# Fitting a helical minibinder to YbiA

The starting design was an 82-residue helical minibinder that the calculation could not place reliably anywhere on its target, the swarming motility protein YbiA from Caballeronia. Every structure and outcome described here was predicted by computer, and none was measured.

Target sequence: MRRVGNFTLFFGAEDAFSNWHPCRFSYHDVDFVSVEQFMMFSKAKLFGDEDIAQAVLATHLPKEQKALGRKVKGFDLETWKAKRESIVYVGCREKFAQHPGLRTLLLATAPTELVEASPYDTIWGVGLGEHHPDITDKSKWRGQNLLGKALMKVRDTLSTRSLS

Starting binder: QELTEEELEEELFKEFEELRNSPAFKKYDEEEQNYFAEIYYNAKKIKFKNPKLKAKILDFLEKGKKKEAKEVKDEFIKKKKQ

Computed backbone of the complex, before any changes:
């Protein structure tokens, strides 16, 4: 991850803020190896595809989990768009709450804006790589940065809990 | 001559802009668009490791052949799992 002005940029499985980063956490008595696994499992459950839900849990590889998520039966894009932000928020919240080192790292990014500098992902990232000259110009972003937004919400949630 | 990481990002951004504006790419929903963009981007980054596969993926994506692009992707995934 790299700080540039008022932004903290992150991208790739080696970055602790990536949904592909290996990180074990539990939610409602189910163990996950990454936020990607949580997301794809939750997607399968949302549409009632139990076979894909179990297949997602059976692999530790984020690329395979993502590929399984594309095969979810009964998928409806508008339903997914309505739920995906809350799903990724919950996964990220549990990841950072259950790992004190990651929690400290996330809290230390305040007050910067967190940016997934994906050169191709226009949903979760900004559609610009971290070295792109326009990366700090939000009017030039090609993506919604939904992961960055989710992580900033988690940062705020965990900061409030720390103050109590 | 090898590109720096910054020069590679700029080249990939320019080529992806052309793909994003193609009529065939615009037919896909946002999830499918990101999927094909990921395949395209990874194909460009692996040019040093498997130039024949990269060239095949890029050709299908540039021509906007949805069926052929999916077939190349499925072959790529099968090879990875083997």
């Amino acid at each position: 991850m790299r700080r540039v002005g008022n932004f903290t940029l992150f991208f790739g499985a080696e970055d602790a803020f990536s949904n592909w980063h290996p990180c074990r956490f539990s939610y409602h008595d189910v163990d996950f190896v990454s936020v990607e696994q949580f997301m794809m499992f939750s997607k399968a459950k949302l549409f009632g595809d139990e076979d894909i839900a179990q297949a997602v849990l059976a692999t530790h590889l984020p690329k395979e989990q993502k590929a399984l998520g594309r095969k979810v039966k009964g998928f409806d894009l508008e339903t997914w768009k309505a739920k995906r932000e809350s799903i990724v928020y919950v996964g990220c919240r549990e990841k950072f709450a259950q790992h004190p080192g990651l929690r400290t790292l996330l809290l230390a990014t305040a007050p910067t804006e967190l940016v997934e500098a994906s050169p191709y992902d226009t949903i979760w990232g900004v559609g610009l790589g971290e070295h792109h000259p326009d990366i700090t110009d939000k009017s030039k972003w090609r993506g919604q940065n939904l992961l960055g937004k989710a992580l900033m919400k988690v940062r705020d949630t965990l900061s409030t809990r720390s103050l109590s | 001559q090898e590109l720096t990481e910054e020069e590679l990002e700029e080249e990939l951004f320019k080529e992806f802009e052309e793909l994003r504006n193609s009529p065939a790419f615009k037919k896909y929903d946002e999830e499918e668009q990101n999927y094909f963009a990921e395949i395209y981007y990874n194909a460009k980054k692996i040019k040093f490791k498997n130039p024949k596969l990269k060239a095949k993926i890029l050709d299908f994506l540039e021509k906007g052949k949805k069926k052929e692009a999916k077939e190349v992707k499925d072959e790529f995934i099968k090879k990875k799992k083997q």

Each mutant was made from the running best, initially the starting design, and compared with it. Changes were carried forward only when they improved on it.

## The binder's first two helices

The first mutant combined E5Q and E17L in helix 1 with E31Q and E38R in helix 2, and it ranked lower than the start. Removing these glutamates made the binder considerably more positive. Neither version had a dependable position on the target, however, so no contact or individual change could be blamed.

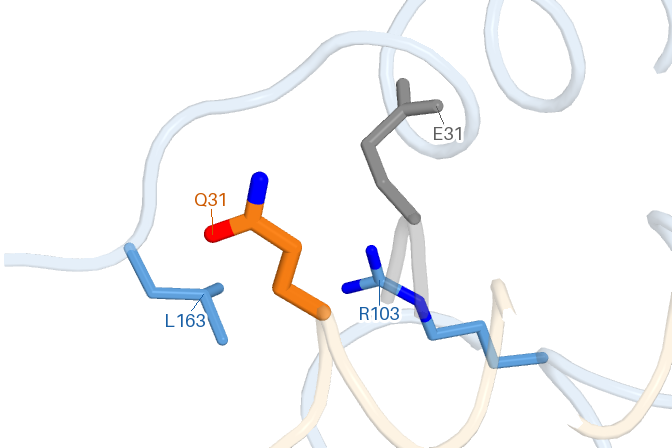
E31Q with the old binder laid onto the new pose, showing the old side chain in gray, the new one in orange and target residues R103 and L163 in blue. The close-ups each come from a single predicted structure, whose polar contacts are dashed; some don't hold up in repeat predictions, and the text doesn't count them.

F13E, in helix 1, scored about level with the start. Trading an aromatic ring for a flexible, negatively charged side chain left the binder's placement unresolved, and the change was not kept.

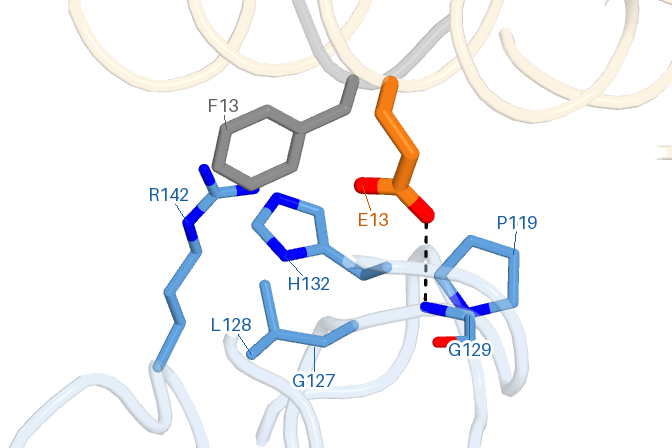
F13E with target residues P119, G127, L128, G129, H132 and R142.

E9I and R20E in helix 1, together with E30K and N34A in helix 2, underperformed in silico. The set reversed two charges and replaced two polar side chains with nonpolar ones. Without a trustworthy complex before or after, the drop had no structural explanation.

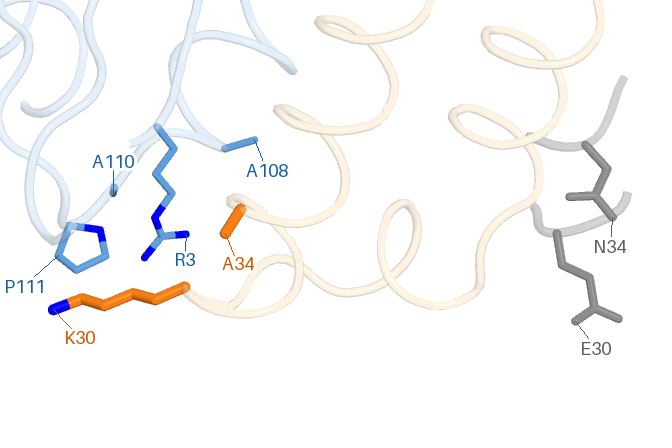
N34A and E30K, with the old binder laid onto the new pose and target residues R3, A108, A110 and P111 drawn.

N34S alone made little difference to the ranking. Serine kept this helix 2 position polar while shortening its reach, but the binder still had no settled site, so the result said little about what the position needed.

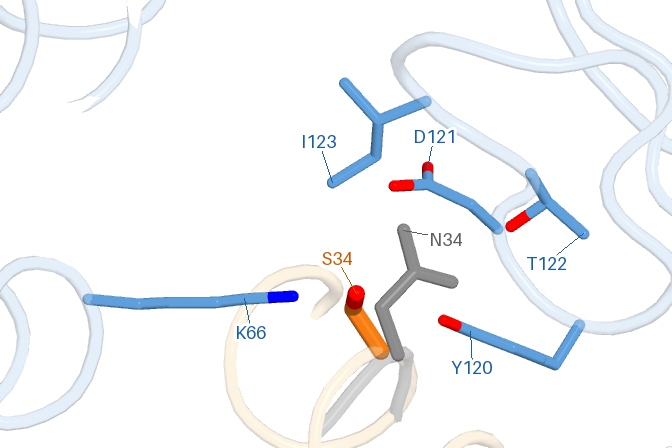
N34S with target residues K66, Y120, D121, T122 and I123.

With R20S, in helix 1, the calculation again showed no real preference. A long, positively charged side chain gave way to a small neutral one, and the docking remained uncertain.

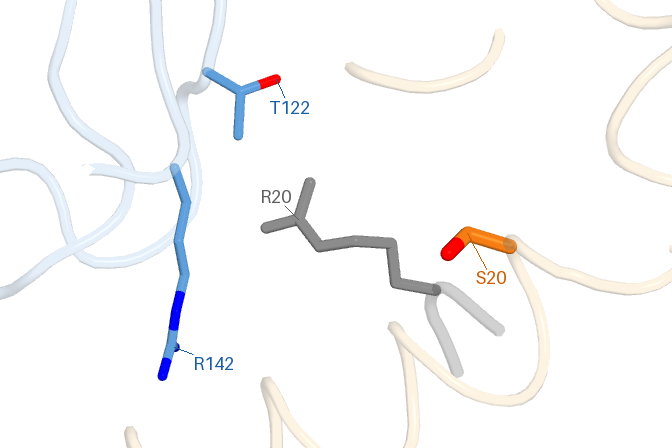
R20S with target residues T122 and R142.

A mutant carrying E17Y in helix 1, D29W in the following loop, Y41V in helix 2 and K80E in helix 4 was disfavored by the calculation. It redistributed both aromatic bulk and charge without yielding a credible complex, and the effects of the four changes could not be separated.

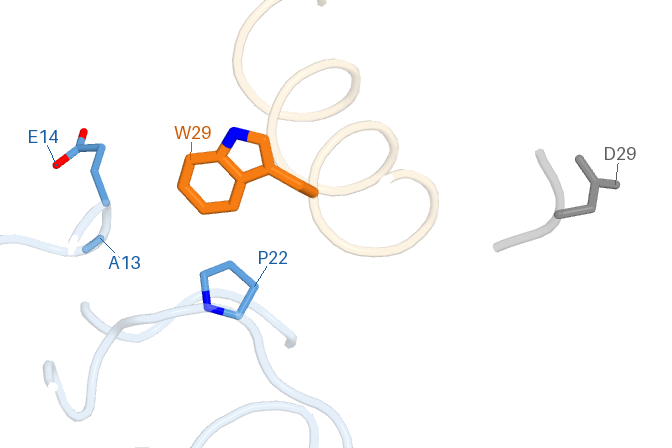
D29W, with the old binder laid onto the new pose and target residues A13, E14 and P22 drawn.

A37D, in helix 2, scored below the start. Aspartate generally suits a helix less well than alanine and is costly to bury, either of which might have mattered, but there were no reliable contacts to check this against.

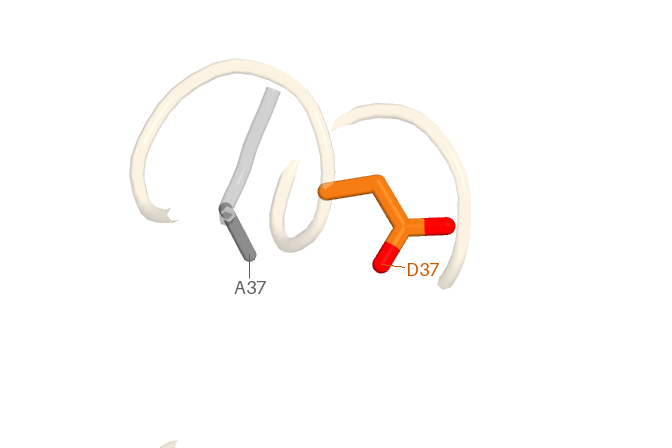
A37D, with the old binder laid onto the new pose and no target residue near enough to draw.

F13A, in helix 1, ranked far higher and became the running best. The binder now had a well-defined predicted position, in which the backbone of its A13 formed a hydrogen bond with target R142. Helix 1 ran along the target loop around H131, while helix 2 met the target's P119 to I123 loop and reached its helical residues K66, W80 and R84.

Since a backbone hydrogen bond does not require alanine, the likely benefit was room. A methyl group could let helix 1 approach the target closely where phenylalanine could not. That reading also fitted F13E, which had removed the ring but left a fairly long side chain and brought no gain.

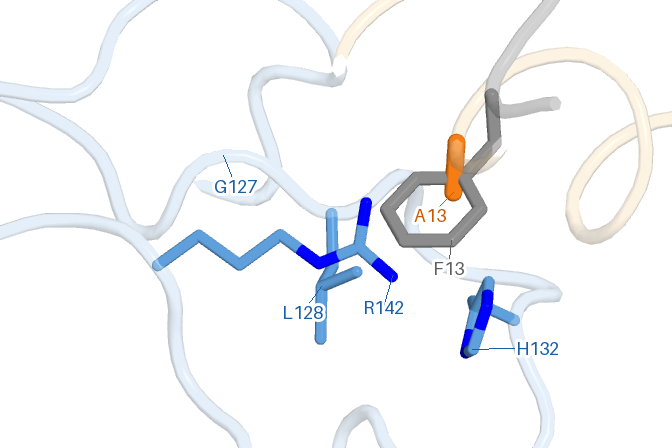
F13A with target residues G127, L128, H132 and R142.

## Around the target's Y120 loop and neighboring helices

A37L, made on the F13A design, ranked about the same and was not kept. The binder's alanine had rested against target Y120, whereas leucine only grazed it. Elsewhere, binder E30 gained a hydrogen bond to target T122, binder E31 met target I123, and binder K70 came near the similarly charged target K63. Binder R20 lost its packing against target T122, and binder E30 lost both its contact with target K81 and its salt bridge to target R84. The gains and losses may have roughly canceled.

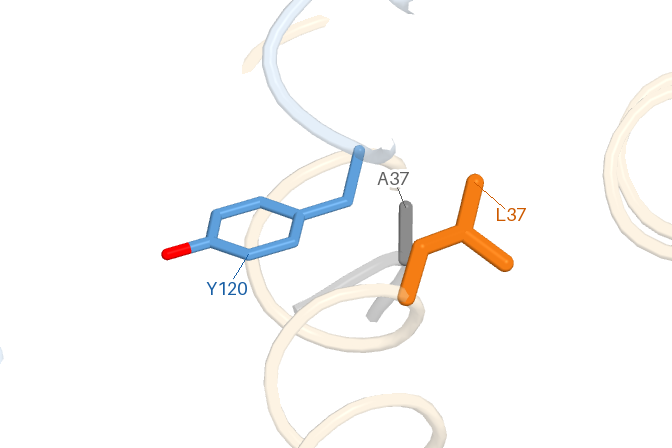
A37L with target residue Y120.

The combination of E5R and E9K in helix 1, N34Y in helix 2 and K66Q in helix 4 scored far below the running best. The binder no longer had a defined placement. Previously, its E5 had hydrogen-bonded to target H131, and its E9 had lain against target G129, H131 and H132. Binder N34 had hydrogen-bonded to target D121 and T122 while touching I123.

Tyrosine may have been too large for that snug polar site, or the charge reversals may have unsettled helix 1. Replacing binder K66 removed a positive charge near target R70, which looked helpful in principle, but the mutant could not show what any one change contributed.

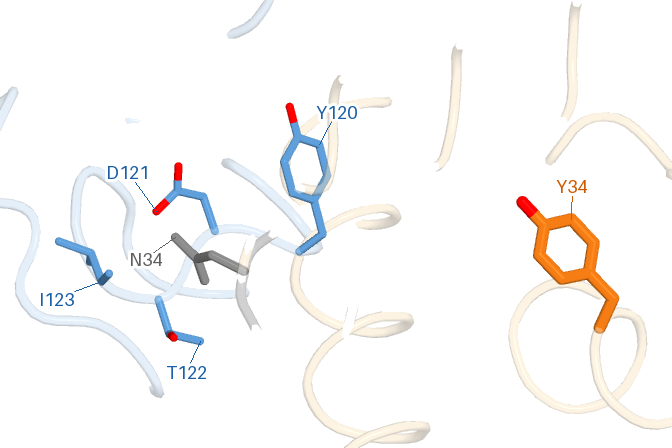
N34Y, with the mutant laid onto the earlier design's pose and target residues Y120, D121, T122 and I123 drawn.

E31L, in helix 2, was strongly disfavored by the calculation. The glutamate had formed a salt bridge with target R84 and had both packed against and hydrogen-bonded to target W80. With leucine, the docking became unreliable. Leucine can pack against tryptophan but cannot replace either polar interaction, which suggested that the carboxylate was the important part.

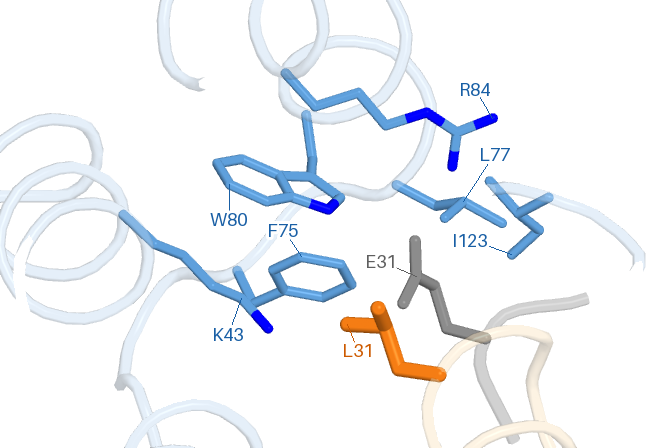
E31L with nearby target residues, including F75, L77, W80, R84 and I123.

E38T, two turns along the same helix, underperformed by a wide margin in silico. Binder E38 had paired with target K66 while lying against target Y120, and the mutant lost its clear position altogether. Threonine probably lacked both the charge and the reach for that role, and its branching close to the backbone is also less favorable in a helix.

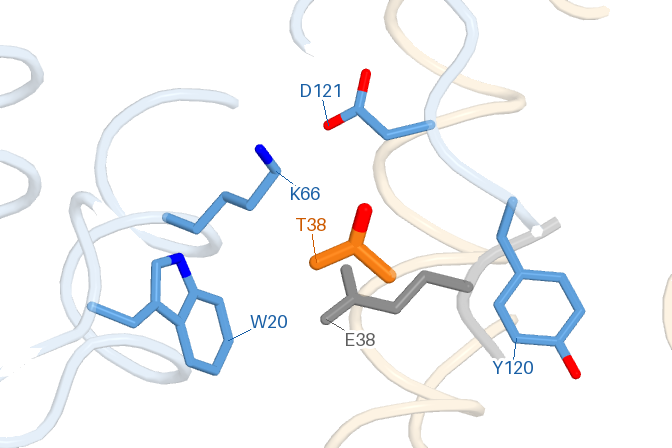
E38T with target residues W20, K66, Y120 and D121.

F76L, over in helix 4, left the ranking essentially unchanged and was not carried forward. Neither side chain made a persistent contact with the target, consistent with a tolerated hydrophobic swap outside the interface.

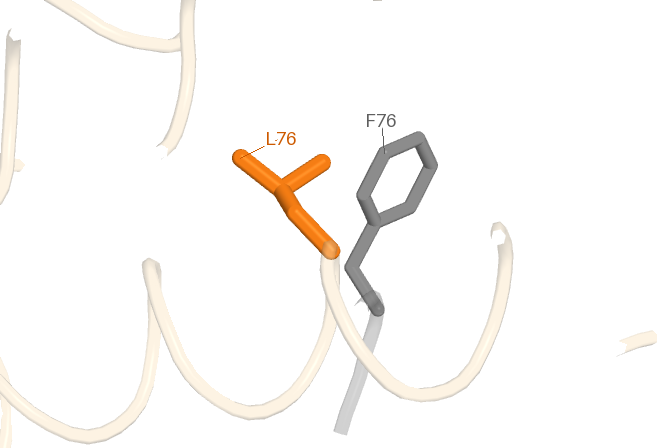
F76L, with no target residue near enough to draw.

Back in helix 2, Y41N ranked far lower than the running best. The tyrosine had covered a patch formed by target F11, P119 and Y120, and without it the calculation could not settle on a complex. Aromatic and proline rings offer broad nonpolar surfaces to a tyrosine, and a short polar amide was presumably a poor substitute.

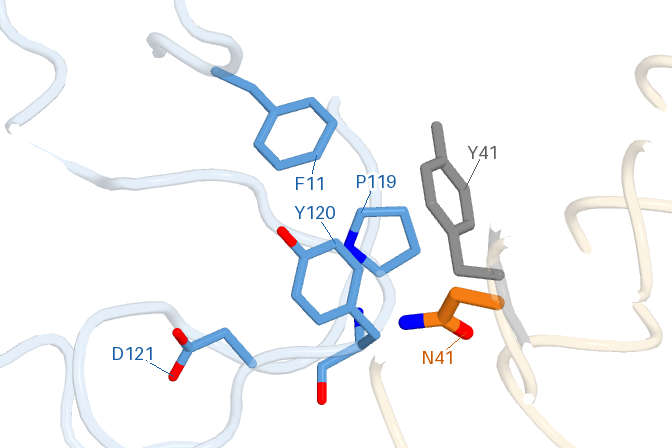
Y41N, with the mutant laid onto the earlier design's pose and target residues F11, P119, Y120 and D121 drawn.

## Helix 1 and the target's H131 loop

E5H, E9D and E17Q in helix 1, along with K73L in helix 4, outperformed the F13A design in silico, and all four were carried forward. Binder H5 still leaned on target H131, though without the glutamate's hydrogen bond. Binder D9 retained the contacts with target G129, H131 and H132 and added a hydrogen bond to the H131 backbone. At binder position 17, a salt bridge to target R142 became a hydrogen bond, while position 73 had no lasting target contact either way.

Elsewhere, binder K81 approached the like charge of target K63, and binder R20 stopped packing against target T122. The shorter acid at position 9 may have fitted the loop backbone better, but it was never tested alone, so the improvement belonged to the whole set.

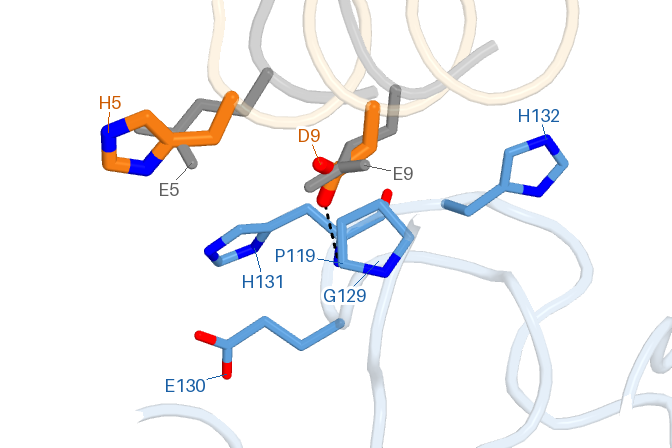
E9D and E5H with target residues P119, G129, E130, H131 and H132.

## Helix 2 between target R84 and Y120

E30R, at the start of helix 2, scored far below the new running best. The glutamate had touched target K81 and I123 and formed a salt bridge with target R84, whereas the mutant had no dependable placement. Arginine would have brought a positive charge alongside the target's lysine and arginine, making repulsion a plausible cause. The earlier mutant containing E30K had also ranked lower, though its other changes and uncertain docking made it weak evidence.

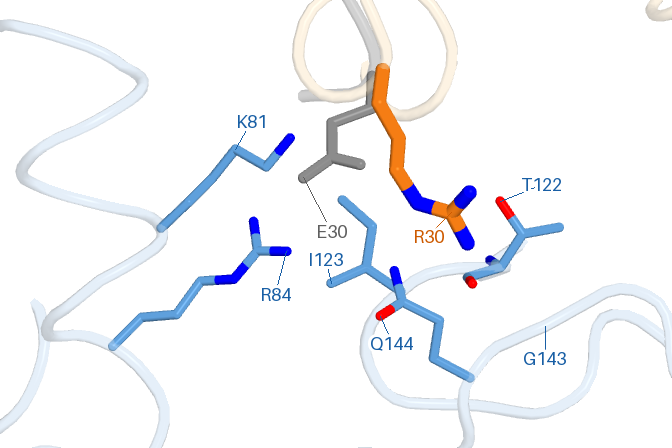
E30R, with the mutant laid onto the earlier design's pose and target residues including K81, R84, T122 and I123 drawn.

A37L, now made on the running best that included E5H, E9D, E17Q and K73L, was strongly favored by the calculation and was kept. As before, leucine only brushed target Y120, binder E30 gained a hydrogen bond to target T122, and binder E31 gained contact with target I123. Packing was lost between binder L12 and target P119, binder D29 and target L77, and binder E30 and target K81.

Leucine's own contacts did not explain so large a gain. It may have shifted how helix 2 sat, this time without bringing binder K70 close to target K63. Whatever the cause, a change that had been neutral in one background was valuable in another.

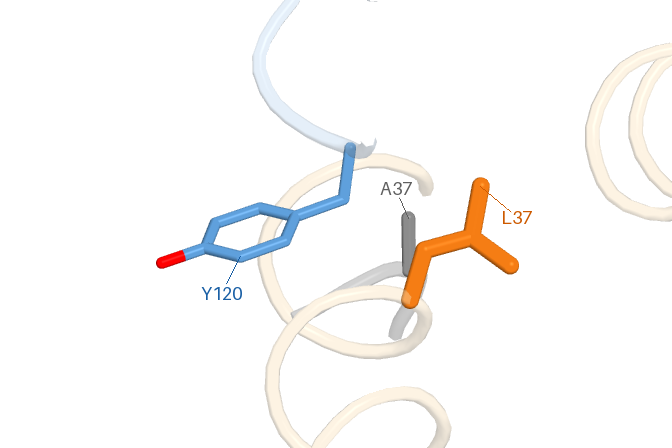
A37L beside target residue Y120.

## The interface as a whole

That mutant was the best design overall. It carried E5H, E9D, F13A, E17Q, A37L and K73L, ranked far above the start and had a confidently predicted interface.

Final binder: QELTHEELDEELAKEFQELRNSPAFKKYDEEEQNYFLEIYYNAKKIKFKNPKLKAKILDFLEKGKKKEAKEVLDEFIKKKKQ

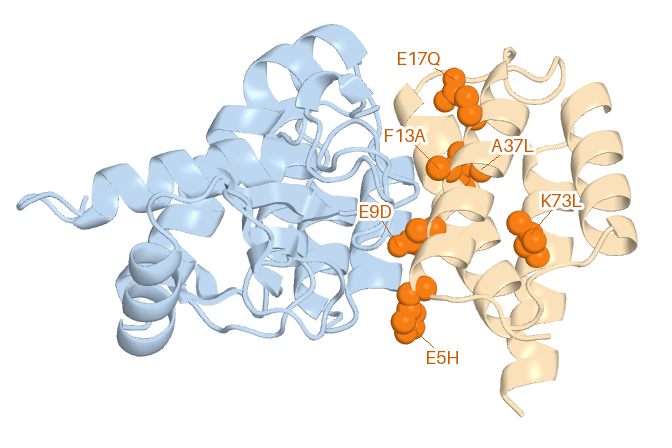
The final complex, with the target in pale blue, the binder in pale orange and the side chains that differ from the start as orange spheres.

On helix 1, the predictions most clearly favored a small residue at position 13, whose backbone hydrogen-bonded to target R142. Binder H5, E6, D9 and E10 lined the target's G129 to P133 loop, with D9 hydrogen-bonding to its backbone, although H5 and D9 were supported only as part of a group. Binder F16 lay against target P119 and Y120, and binder R20 hydrogen-bonded to the Y120 backbone.

On helix 2, they favored glutamates at positions 30, 31 and 38. In the final model, binder E30 hydrogen-bonded to target T122, binder E31 engaged target W80 and R84, and binder E38 paired with target K66. They also favored an aromatic residue at binder position 41, over target F11, P119 and Y120, and leucine at 37 once the other changes were present. A compact polar residue at binder position 34 appeared to suit target D121 and T122, on less direct evidence, while binder Y35 lay against target K66 and R70 but was never varied.

The choices to avoid, according to these predictions, were bulk at binder position 13, a positive charge at 30, loss of the acid at 31 or 38, and a small polar replacement for the ring at 41.